# Designing a minibinder for an archaeal ArsR family regulator

The starting design is a helical minibinder of 63 residues that lays its first two helices against an ArsR family transcriptional regulator from Thermosphaera aggregans. All structures and outcomes here come from computer prediction, and none has been measured in an experiment.

Target sequence: MPKEQAQQPATEKSKEVKIIAKQVFTLSDIEKNPRALKLLYVINNVGSISEKALQYLLYYMRESGVDFKYAFTTIGGVPSSRELLNEILSLKYVGLIESLPNRKIVLTGLGKEFLASHLNALSEEEKNLLNKALEDVKPKIVPIDAEVDIKLKRQSRR

Starting binder sequence: NEETEIERIFREFKERPQLEEVEEFGLMDSPNGEKDAREFLKMLLDDKSTEKVLRILKERRAQ

Predicted complex (target, then binder):
């Protein structure tokens, strides 16, 4: 059986000892991912949002003409995309977004700085399309976020 | 079947958020609850992590 632990590749000059374990991916990988940049733009625009509502948001935005190319399926009556779930985890992993105690997702300070320094990668036409779709879909998301808040409050009395 | 330390750290990193999403989505509350939760968890977690998270979810519900 192949071992999954990295072989100590060599006694590299204590650098491996001083460096926290290598990351699976980095901010540089996010810089090269236009879809992740658009996702950050969307999250920043709404301010905060539950992940359930974010799934619905991007699902409905496709119907409004803006398609992030996340493939959605329905699990337990909720649209869910493996690609979107994974992208959210990736953005959390590199520290650009975080979950608050109320489980809403927000951009971190680093995330806001990262988005601001990379906005030029999004064309004005693309931003206009995103803004239009967001304004059309936001009213549909508000009740979903509210239902999540109520559900989590009931669960917290355990 | 041994994984690298980086892979283990990332796998464990994913477990808590996925558990929280199952709770947020309310999947354990449906008639097919555990089946729906397992389907959701398997989207990003391997079999070991999926069953670990399901056990935690069931323990929380029993309290």
């Amino acid at each position: 059986m192949p071992k999954e632990q990295a072989q100590q590749p060599a006694t590299e000059k204590s650098k491996e000892v001083k460096i926290i374990a290598k990351q699976v991916f980095t901010l540089s990988d996010i810089e090269k991912n236009p879809r992740a940049l658009k996702l950050l733009y969307v999250i920043n625009n709404v301010g905060s949002i539950s992940e359930k509502a974010l799934q619905y948001l991007l699902y409905y935005m496709r119907e409004s003409g803006v398609d992030f190319k996340y493939a959605f399926t329905t699990i337990g009556g909720v649209p869910s995309s493996r690609e979107l779930l994974n992208e959210i985890l990736s953005l959390k992993y590199v520290g650009l977004i975080e979950s608050l105690p109320n489980r809403k997702i927000v951009l971190t300070g680093l995330g806001k700085e990262f988005l601001a320094s990379h906005l030029n990668a999004l064309s004005e036409e693309e931003k206009n399309l995103l803004n239009k779709a967001l304004e059309d879909v936001k009213p549909k998301i508000v009740p979903i976020d509210a239902e999540v808040d109520i559900k989590l409050k009931r669960q917290s009395r355990r | 079947n041994e994984e690298t330390e980086i892979e283990r750290i990332f796998r464990e990193f994913k477990e808590r958020p996925q558990l929280e999403e199952v709770e947020e989505f309310g999947l354990m509350d449906s008639p097919n609850g555990e089946k729906d939760a397992r389907e959701f968890l398997k989207m990003l977690l391997d079999d070991k992590s999926t069953e670990k998270v399901l056990r935690i979810l069931k323990e929380r519900r029993a309290q």

Along the binder's first helix, Ile6, Phe10 and Phe13 cover target residues Lys22 to Phe25, Lys92 and Tyr93, while Lys14 and Pro17 meet target Leu89. The helix ends in a glutamate-rich stretch facing target Glu51, Lys52 and Arg103, followed by binder Phe25, which rests near target Val78. The second helix sets Glu39, Phe40, Met43 and Leu44 against a surface running from target Ile75 to Leu85 and Leu89.

Each variant carries several binder substitutions and is compared with the running best, initially the starting design.

## The central face around target Leu89 and Tyr93

The first variant changes phenylalanine 13 to methionine, leucine 27 to valine and leucine 44 to lysine, and is predicted to be very harmful. Originally, Phe13 lies against target Lys92 and Tyr93, Leu27 against Ile75, and Leu44 against Leu85, Asn86 and Leu89. The variant has no reliable placement on the target. A charged lysine among leucines is a plausible cause, though the other substitutions also alter nonpolar contacts.

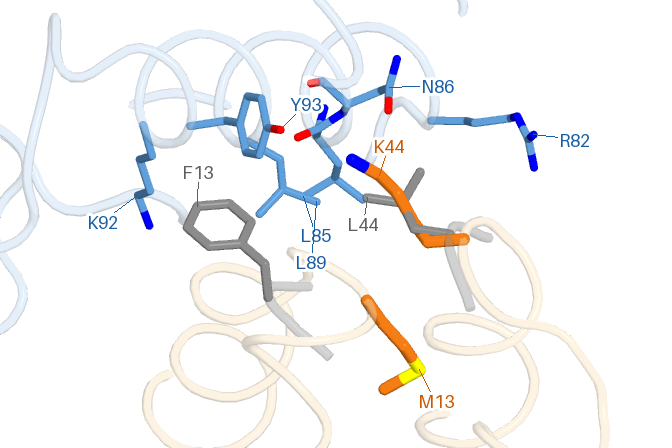
Leucine 44 to lysine and phenylalanine 13 to methionine, overlaid on the earlier pose near target Leu85, Leu89 and Tyr93, with old side chains gray, new ones orange and target residues blue. Each close-up shows one of several predicted models, with close polar atoms joined by dashes; the text goes by what most predictions agree on, which may be fewer bonds.

Changing glutamate 21 to tyrosine and leucine 44 to tyrosine is computed to be strongly unfavorable. Glu21 starts beside the like-charged target Glu51, so removing its charge looks reasonable, yet no dependable complex emerges. A tyrosine ring may be too bulky there, or in the space Leu44 fills beside target Leu85 and Leu89.

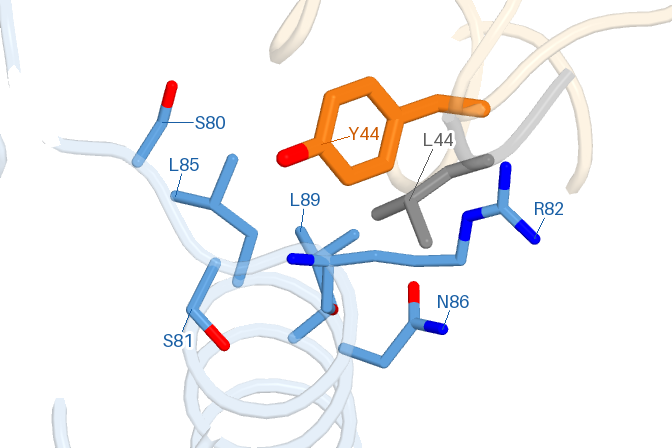
Leucine 44 to tyrosine, with target Arg82, Leu85, Asn86 and Leu89.

Phenylalanine 10 to tryptophan, paired with glutamate 23 to glycine, is predicted to impair binding severely. Phe10 nestles among target Val24, Phe25 and Tyr93, and Glu23 forms a salt bridge with target Arg103. The variant's position is uncertain. Tryptophan may crowd the aromatic cluster, while glycine gives up the charge pair and tends to loosen helices.

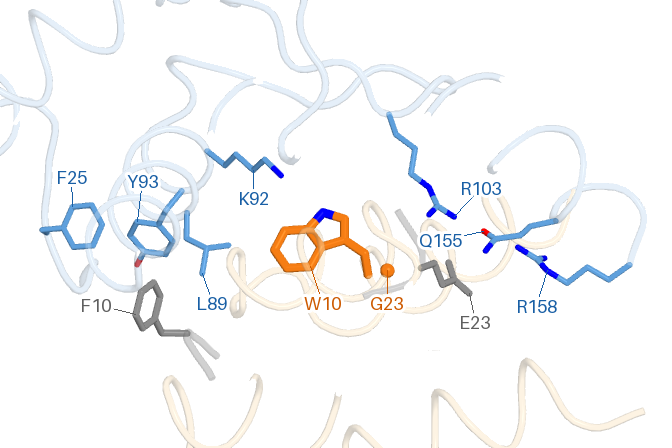
Phenylalanine 10 to tryptophan and glutamate 23 to glycine, overlaid on the earlier pose near target Phe25, Tyr93 and Arg103.

The next variant takes phenylalanine 13 to arginine, lysine 14 to tyrosine and aspartate 29 to asparagine, and is computed to be highly unfavorable. Phe13 covers target Lys92 and Tyr93, Lys14 touches Leu89, and Asp29 has no lasting partner. No clear binding arrangement survives, perhaps because arginine puts a positive charge beside target Lys92 where a nonpolar ring had been.

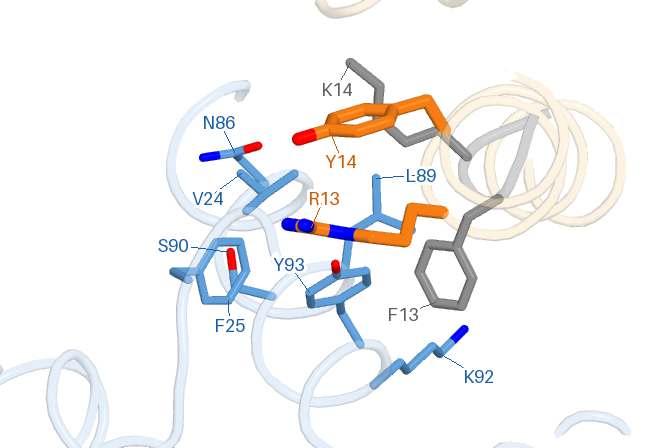
Phenylalanine 13 to arginine and lysine 14 to tyrosine, overlaid on the earlier pose near target Leu89, Lys92 and Tyr93.

## The flanks at target Ile75, Arg103 and Val24

Leucine 27 to methionine with glutamate 39 to glutamine is predicted to be very harmful. Both original residues touch target Ile75. Gln39 still does, but Met27 finds no stable contact and the binder shifts. Binder Glu20 loses its backbone hydrogen bond to target Arg103, Glu23 loses its salt bridge, and Ile6 leaves target Val24, although Glu24 now meets Arg103. The damage may therefore reflect the overall shift more than any local contact.

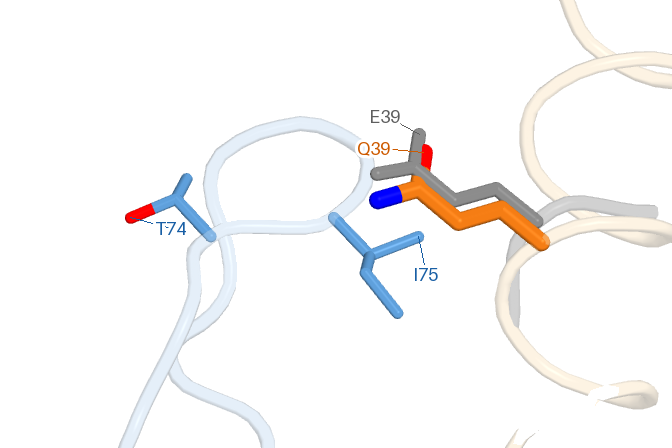
Glutamate 39 to glutamine, beside target Thr74 and Ile75.

A large impairment of binding is predicted for asparagine 1 to tryptophan with glutamate 23 to histidine. Asn1 has no regular contact with the target, whereas Glu23 pairs with target Arg103. The variant cannot be placed with confidence. Histidine is mostly neutral, so the missing charge pair is a candidate explanation, though the terminal tryptophan could contribute.

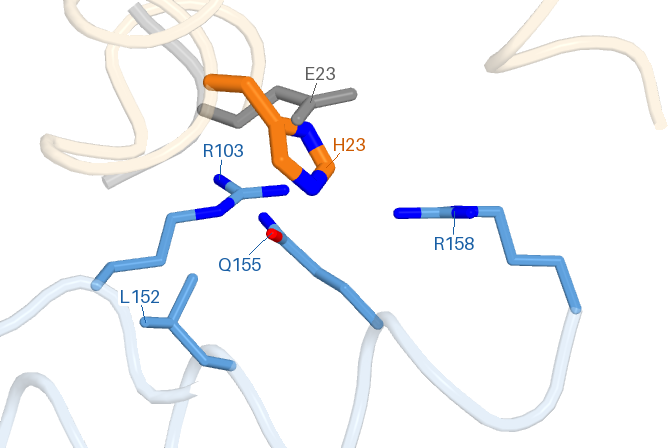
Glutamate 23 to histidine, overlaid on the earlier pose near target Arg103, Gln155 and Arg158.

Combining glutamate 3 to lysine with phenylalanine 10 to tryptophan is computed to be strongly unfavorable, and leaves no well-defined complex. Glu3 lies outside the interface. Tryptophan at position 10 has now fared badly with different companions, which suggests, without proving, that the site formed by target Val24, Phe25 and Tyr93 lacks room for it.

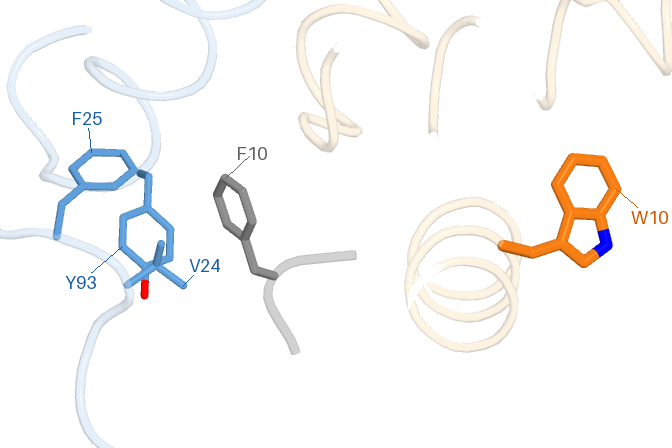
Phenylalanine 10 to tryptophan, overlaid on the earlier pose among target Val24, Phe25 and Tyr93.

Glutamate 3 to aspartate and glutamate 39 to aspartate together are predicted to impair binding greatly. Position 3 stays clear of the target, but the shorter Asp39 only grazes target Ile75, and binder Ile6 loses target Val24. The carbon stem of residue 39 may matter, although these small contact changes do not fully explain so large an effect.

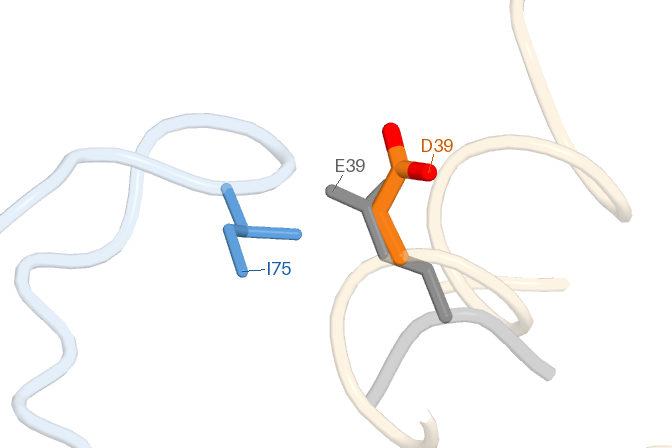
Glutamate 39 to aspartate, next to target Ile75.

The variant with phenylalanine 10 to threonine, glutamate 39 to tyrosine and phenylalanine 40 to asparagine is predicted to be severely harmful. It removes the ring in the target's Val24, Phe25 and Tyr93 cluster and the ring bridging target Ile75 and Leu85, while enlarging Ile75's neighbor at position 39. No credible pose remains, probably because small polar side chains cannot cover these hydrophobic patches.

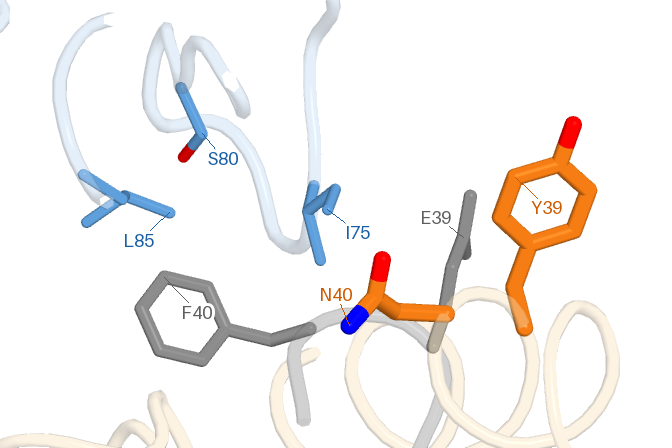
Phenylalanine 40 to asparagine and glutamate 39 to tyrosine, overlaid on the earlier pose near target Ile75, Ser80 and Leu85.

Glutamate 3 to arginine with glutamate 23 to aspartate is computed to be unfavorable, though less drastically. Arg3 makes no lasting contact. Asp23 keeps the negative charge but loses the salt bridge to target Arg103 and merely brushes target Lys151 and Gln155, suggesting that it is too short. Binder Ile6 again leaves target Val24.

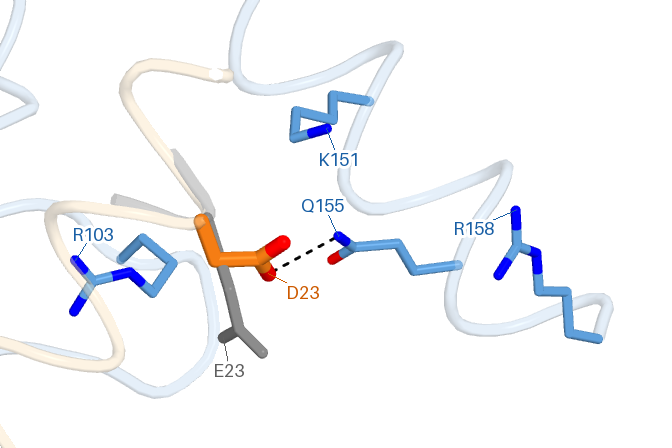
Glutamate 23 to aspartate, with target Arg103, Lys151 and Gln155.

## The patches around target Leu85, Glu51 and Lys22

Changing phenylalanine 40 to methionine and leucine 44 to tryptophan is predicted to be very harmful. The original side chains share target Leu85, with Phe40 also reaching Ile75 and Leu44 reaching Asn86 and Leu89. The variant does not settle reliably on the target. Both replacements are hydrophobic, so shape is the likelier problem: a flexible chain replaces a flat ring, and a large ring replaces leucine.

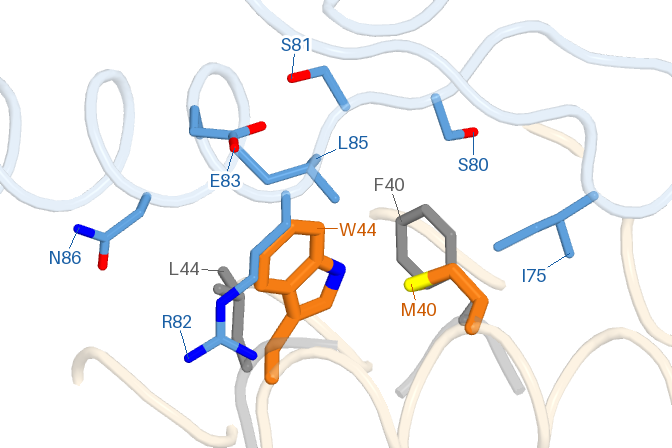
Leucine 44 to tryptophan and phenylalanine 40 to methionine, overlaid on the earlier pose near target Ile75, Arg82 and Leu85.

Glutamate 20 to leucine, glutamate 24 to tryptophan and glycine 26 to threonine are together computed to be highly unfavorable. In the running best, Glu20 makes a backbone hydrogen bond with target Arg103, Glu24 hydrogen bonds to target Ser50 and the backbone of Glu51 and Lys52, and Gly26 skims target Lys151. The variant's pose is unresolved. Tryptophan cannot accept hydrogen bonds as a carboxylate does, and threonine may strain a turn suited to glycine.

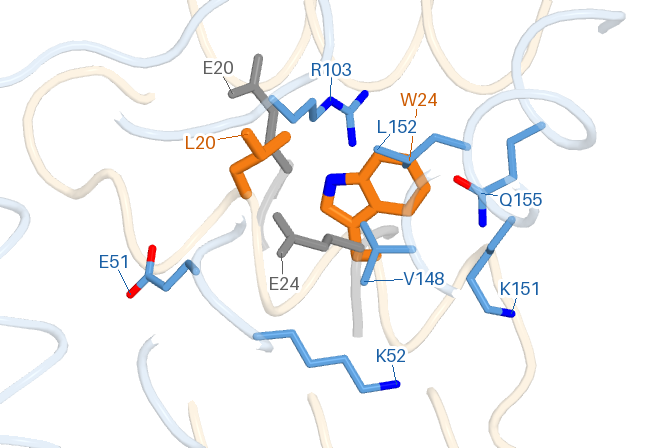
Glutamate 24 to tryptophan and glutamate 20 to leucine, overlaid on the earlier pose near target Glu51, Lys52 and Arg103.

Isoleucine 6 to arginine with leucine 44 to valine is predicted to improve binding, and this variant becomes the running best. Arg6 keeps contact with target Lys22 and Val24 but not Gln23. Val44 retains target Leu85, Asn86 and Leu89, and binder Gln18 newly reaches Leu89. A compact nonpolar residue at 44 may let the helices seat better, consistent with the poor results of variants carrying lysine, tyrosine or tryptophan there. Arg6 could also be responsible.

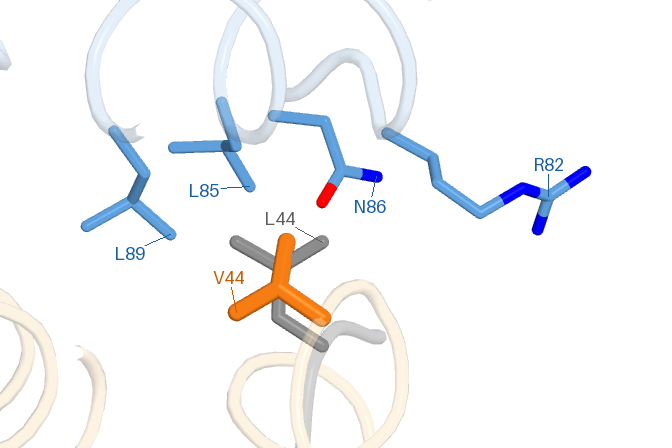
Leucine 44 to valine, facing target Arg82, Leu85, Asn86 and Leu89.

From this new running best, arginine 6 to aspartate, phenylalanine 10 to tyrosine and methionine 43 to tryptophan are predicted to impair binding severely. Arg6 touches target Lys22 and Val24, Phe10 occupies the aromatic cluster, and Met43 threads between target Ile75, Ser80 to Arg82, and Leu85. No trustworthy pose results. A rigid tryptophan may not fit methionine's space, and tyrosine's hydroxyl may be unwelcome in the cluster.

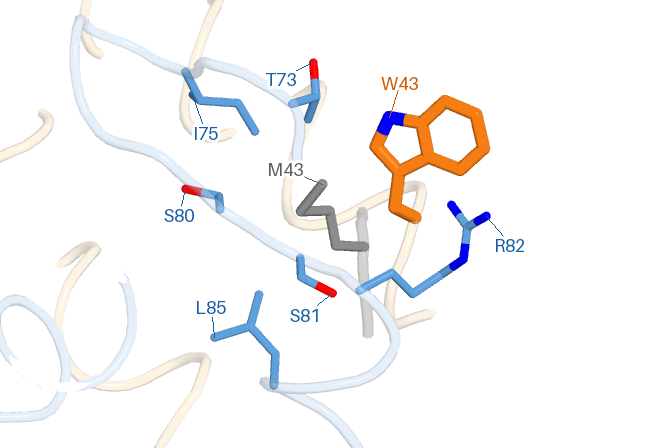
Methionine 43 to tryptophan, overlaid on the earlier pose near target Ile75, Ser80, Arg82 and Leu85.

## The first helix and the binder's outer surface

Proline 17 to phenylalanine, glutamine 18 to phenylalanine and glutamate 39 to glutamine are computed to be favorable, and all are carried into the running best. Residues 17 and 18 previously touched only target Leu89. Phe17 now also covers target Ile88 and Lys92, Phe18 adds Leu85, and binder Phe13 gains Leu89. The wider nonpolar coverage, perhaps with a more regular helix once proline is gone, apparently outweighs losing Glu20's hydrogen bond to target Arg103 and Met43's contacts with target Ser81 and Leu85. Gln39 stays on target Ile75, and its presence here suggests that methionine 27 was the problem in their earlier pairing.

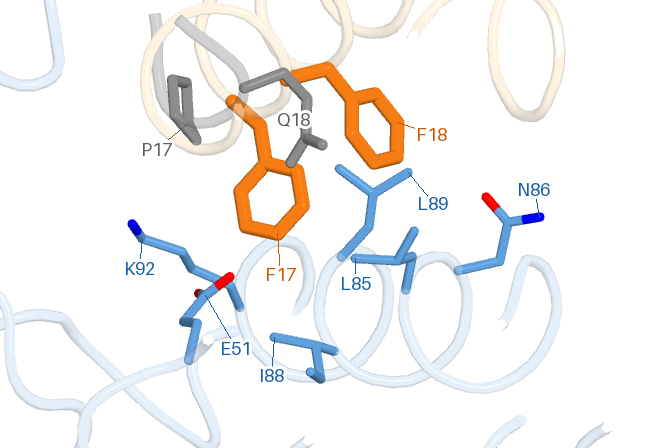
Proline 17 to phenylalanine and glutamine 18 to phenylalanine, against target Leu85, Ile88, Leu89 and Lys92.

Phenylalanine 18 to arginine with glutamate 24 to glutamine is predicted to be very harmful. Phe18 lies on target Leu85 and Leu89, while Glu24 now only lightly touches the region around target Glu51 and Arg103. The variant has no convincing placement. Putting a charge on the leucines is a likely cost, and neutralizing Glu24 may weaken its attraction to nearby basic residues.

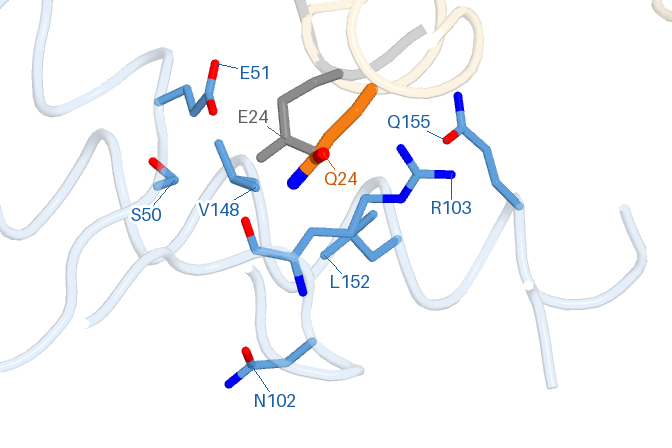
Glutamate 24 to glutamine, overlaid on the earlier pose near target Ser50, Glu51 and Arg103.

A strongly unfavorable result is computed for arginine 6 to glutamate with leucine 27 to lysine. Arg6 rests against target Lys22 and Leu27 against target Ile75, and the variant's position is again undetermined. Lysine may suit the nonpolar Ile75 poorly. Both variants with an acid at position 6 fare badly despite the neighboring Lys22, which simple charge pairing does not explain.

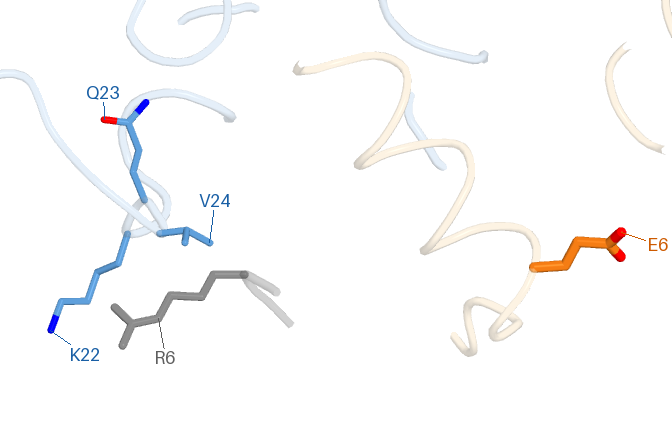
Arginine 6 to glutamate, overlaid on the earlier pose near target Lys22, Gln23 and Val24.

Arginine 16 to glycine with aspartate 47 to proline is predicted to be harmless, with no real gain, so the running best is unchanged. Neither position engages the target consistently before or after, which probably explains why such drastic substitutions are tolerated.

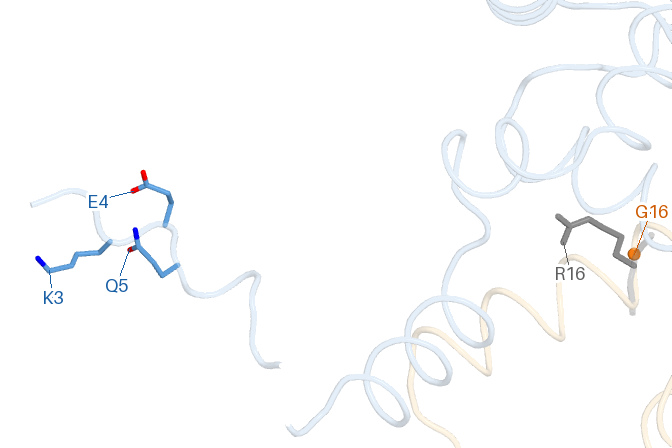
Arginine 16 to glycine, with target Lys3, Glu4 and Gln5.

Glutamate 2 to proline with glutamate 21 to valine is predicted to be helpful, and both enter the running best. Position 2 remains away from the target. Val21 keeps the contact with target Glu51 without the like charge, and relief of that repulsion is the likeliest benefit. Valine is also much smaller than the tyrosine tried earlier. Binder Glu20 regains its backbone hydrogen bond to target Arg103, while Phe18 loses target Leu89 and Leu27 loses target Ile75.

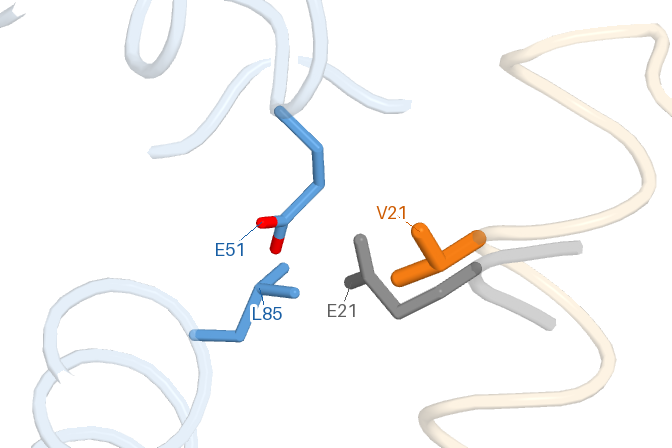
Glutamate 21 to valine, with target Glu51 and Leu85.

## What the target asks of a binder

This last variant is the best overall, and is predicted to bind far better than the starting design, with a confidently modelled interface. It carries Pro2, Arg6, Phe17, Phe18, Val21, Gln39 and Val44.

Final binder sequence: NPETERERIFREFKERFFLEVVEEFGLMDSPNGEKDARQFLKMVLDDKSTEKVLRILKERRAQ

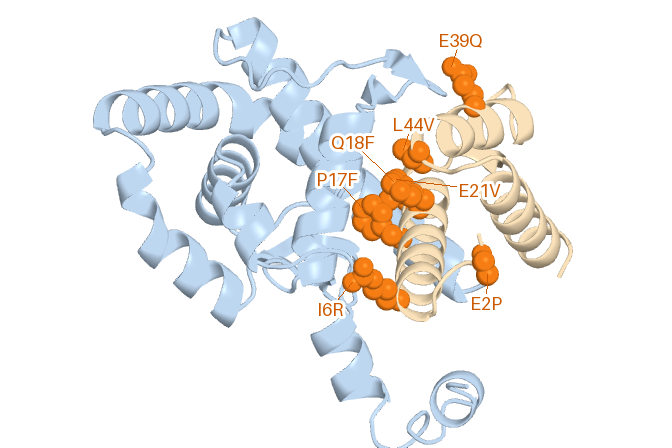
The final complex, with the target pale blue, the binder pale orange and the side chains that differ from the start as orange spheres.

The predictions favor broad aromatic coverage of the target's hydrophobic face. Binder Phe10 sits with target Val24, Phe25 and Tyr93; Phe13 and Phe17 cover the region from Ile88 to Tyr93; and Phe18 and Phe40 meet Leu85. Binder Phe25, never varied, lies near target Lys52 and Val78. On the second helix, the favored pattern is a long enough side chain at 39 and a flexible methionine at 43, both against target Ile75, with a compact nonpolar residue at 44, which ends up beside target Arg82.

At the polar edge, the predictions favor keeping binder Glu20, which finally forms a salt bridge with target Arg103, and Glu24, which hydrogen bonds to the backbone of target Glu51 and Lys52. Position 21 does best small and uncharged. Glu23 and Leu27 also seem worth retaining: neither is a firm contact in the final model, but every variant replacing them scores worse.

The predictions disfavor large rings at 43 and 44, replacements for Phe10 or Phe40, charges on the leucine patch and acids at position 6. Because the substitutions always come in combination, these preferences are inferences about each position.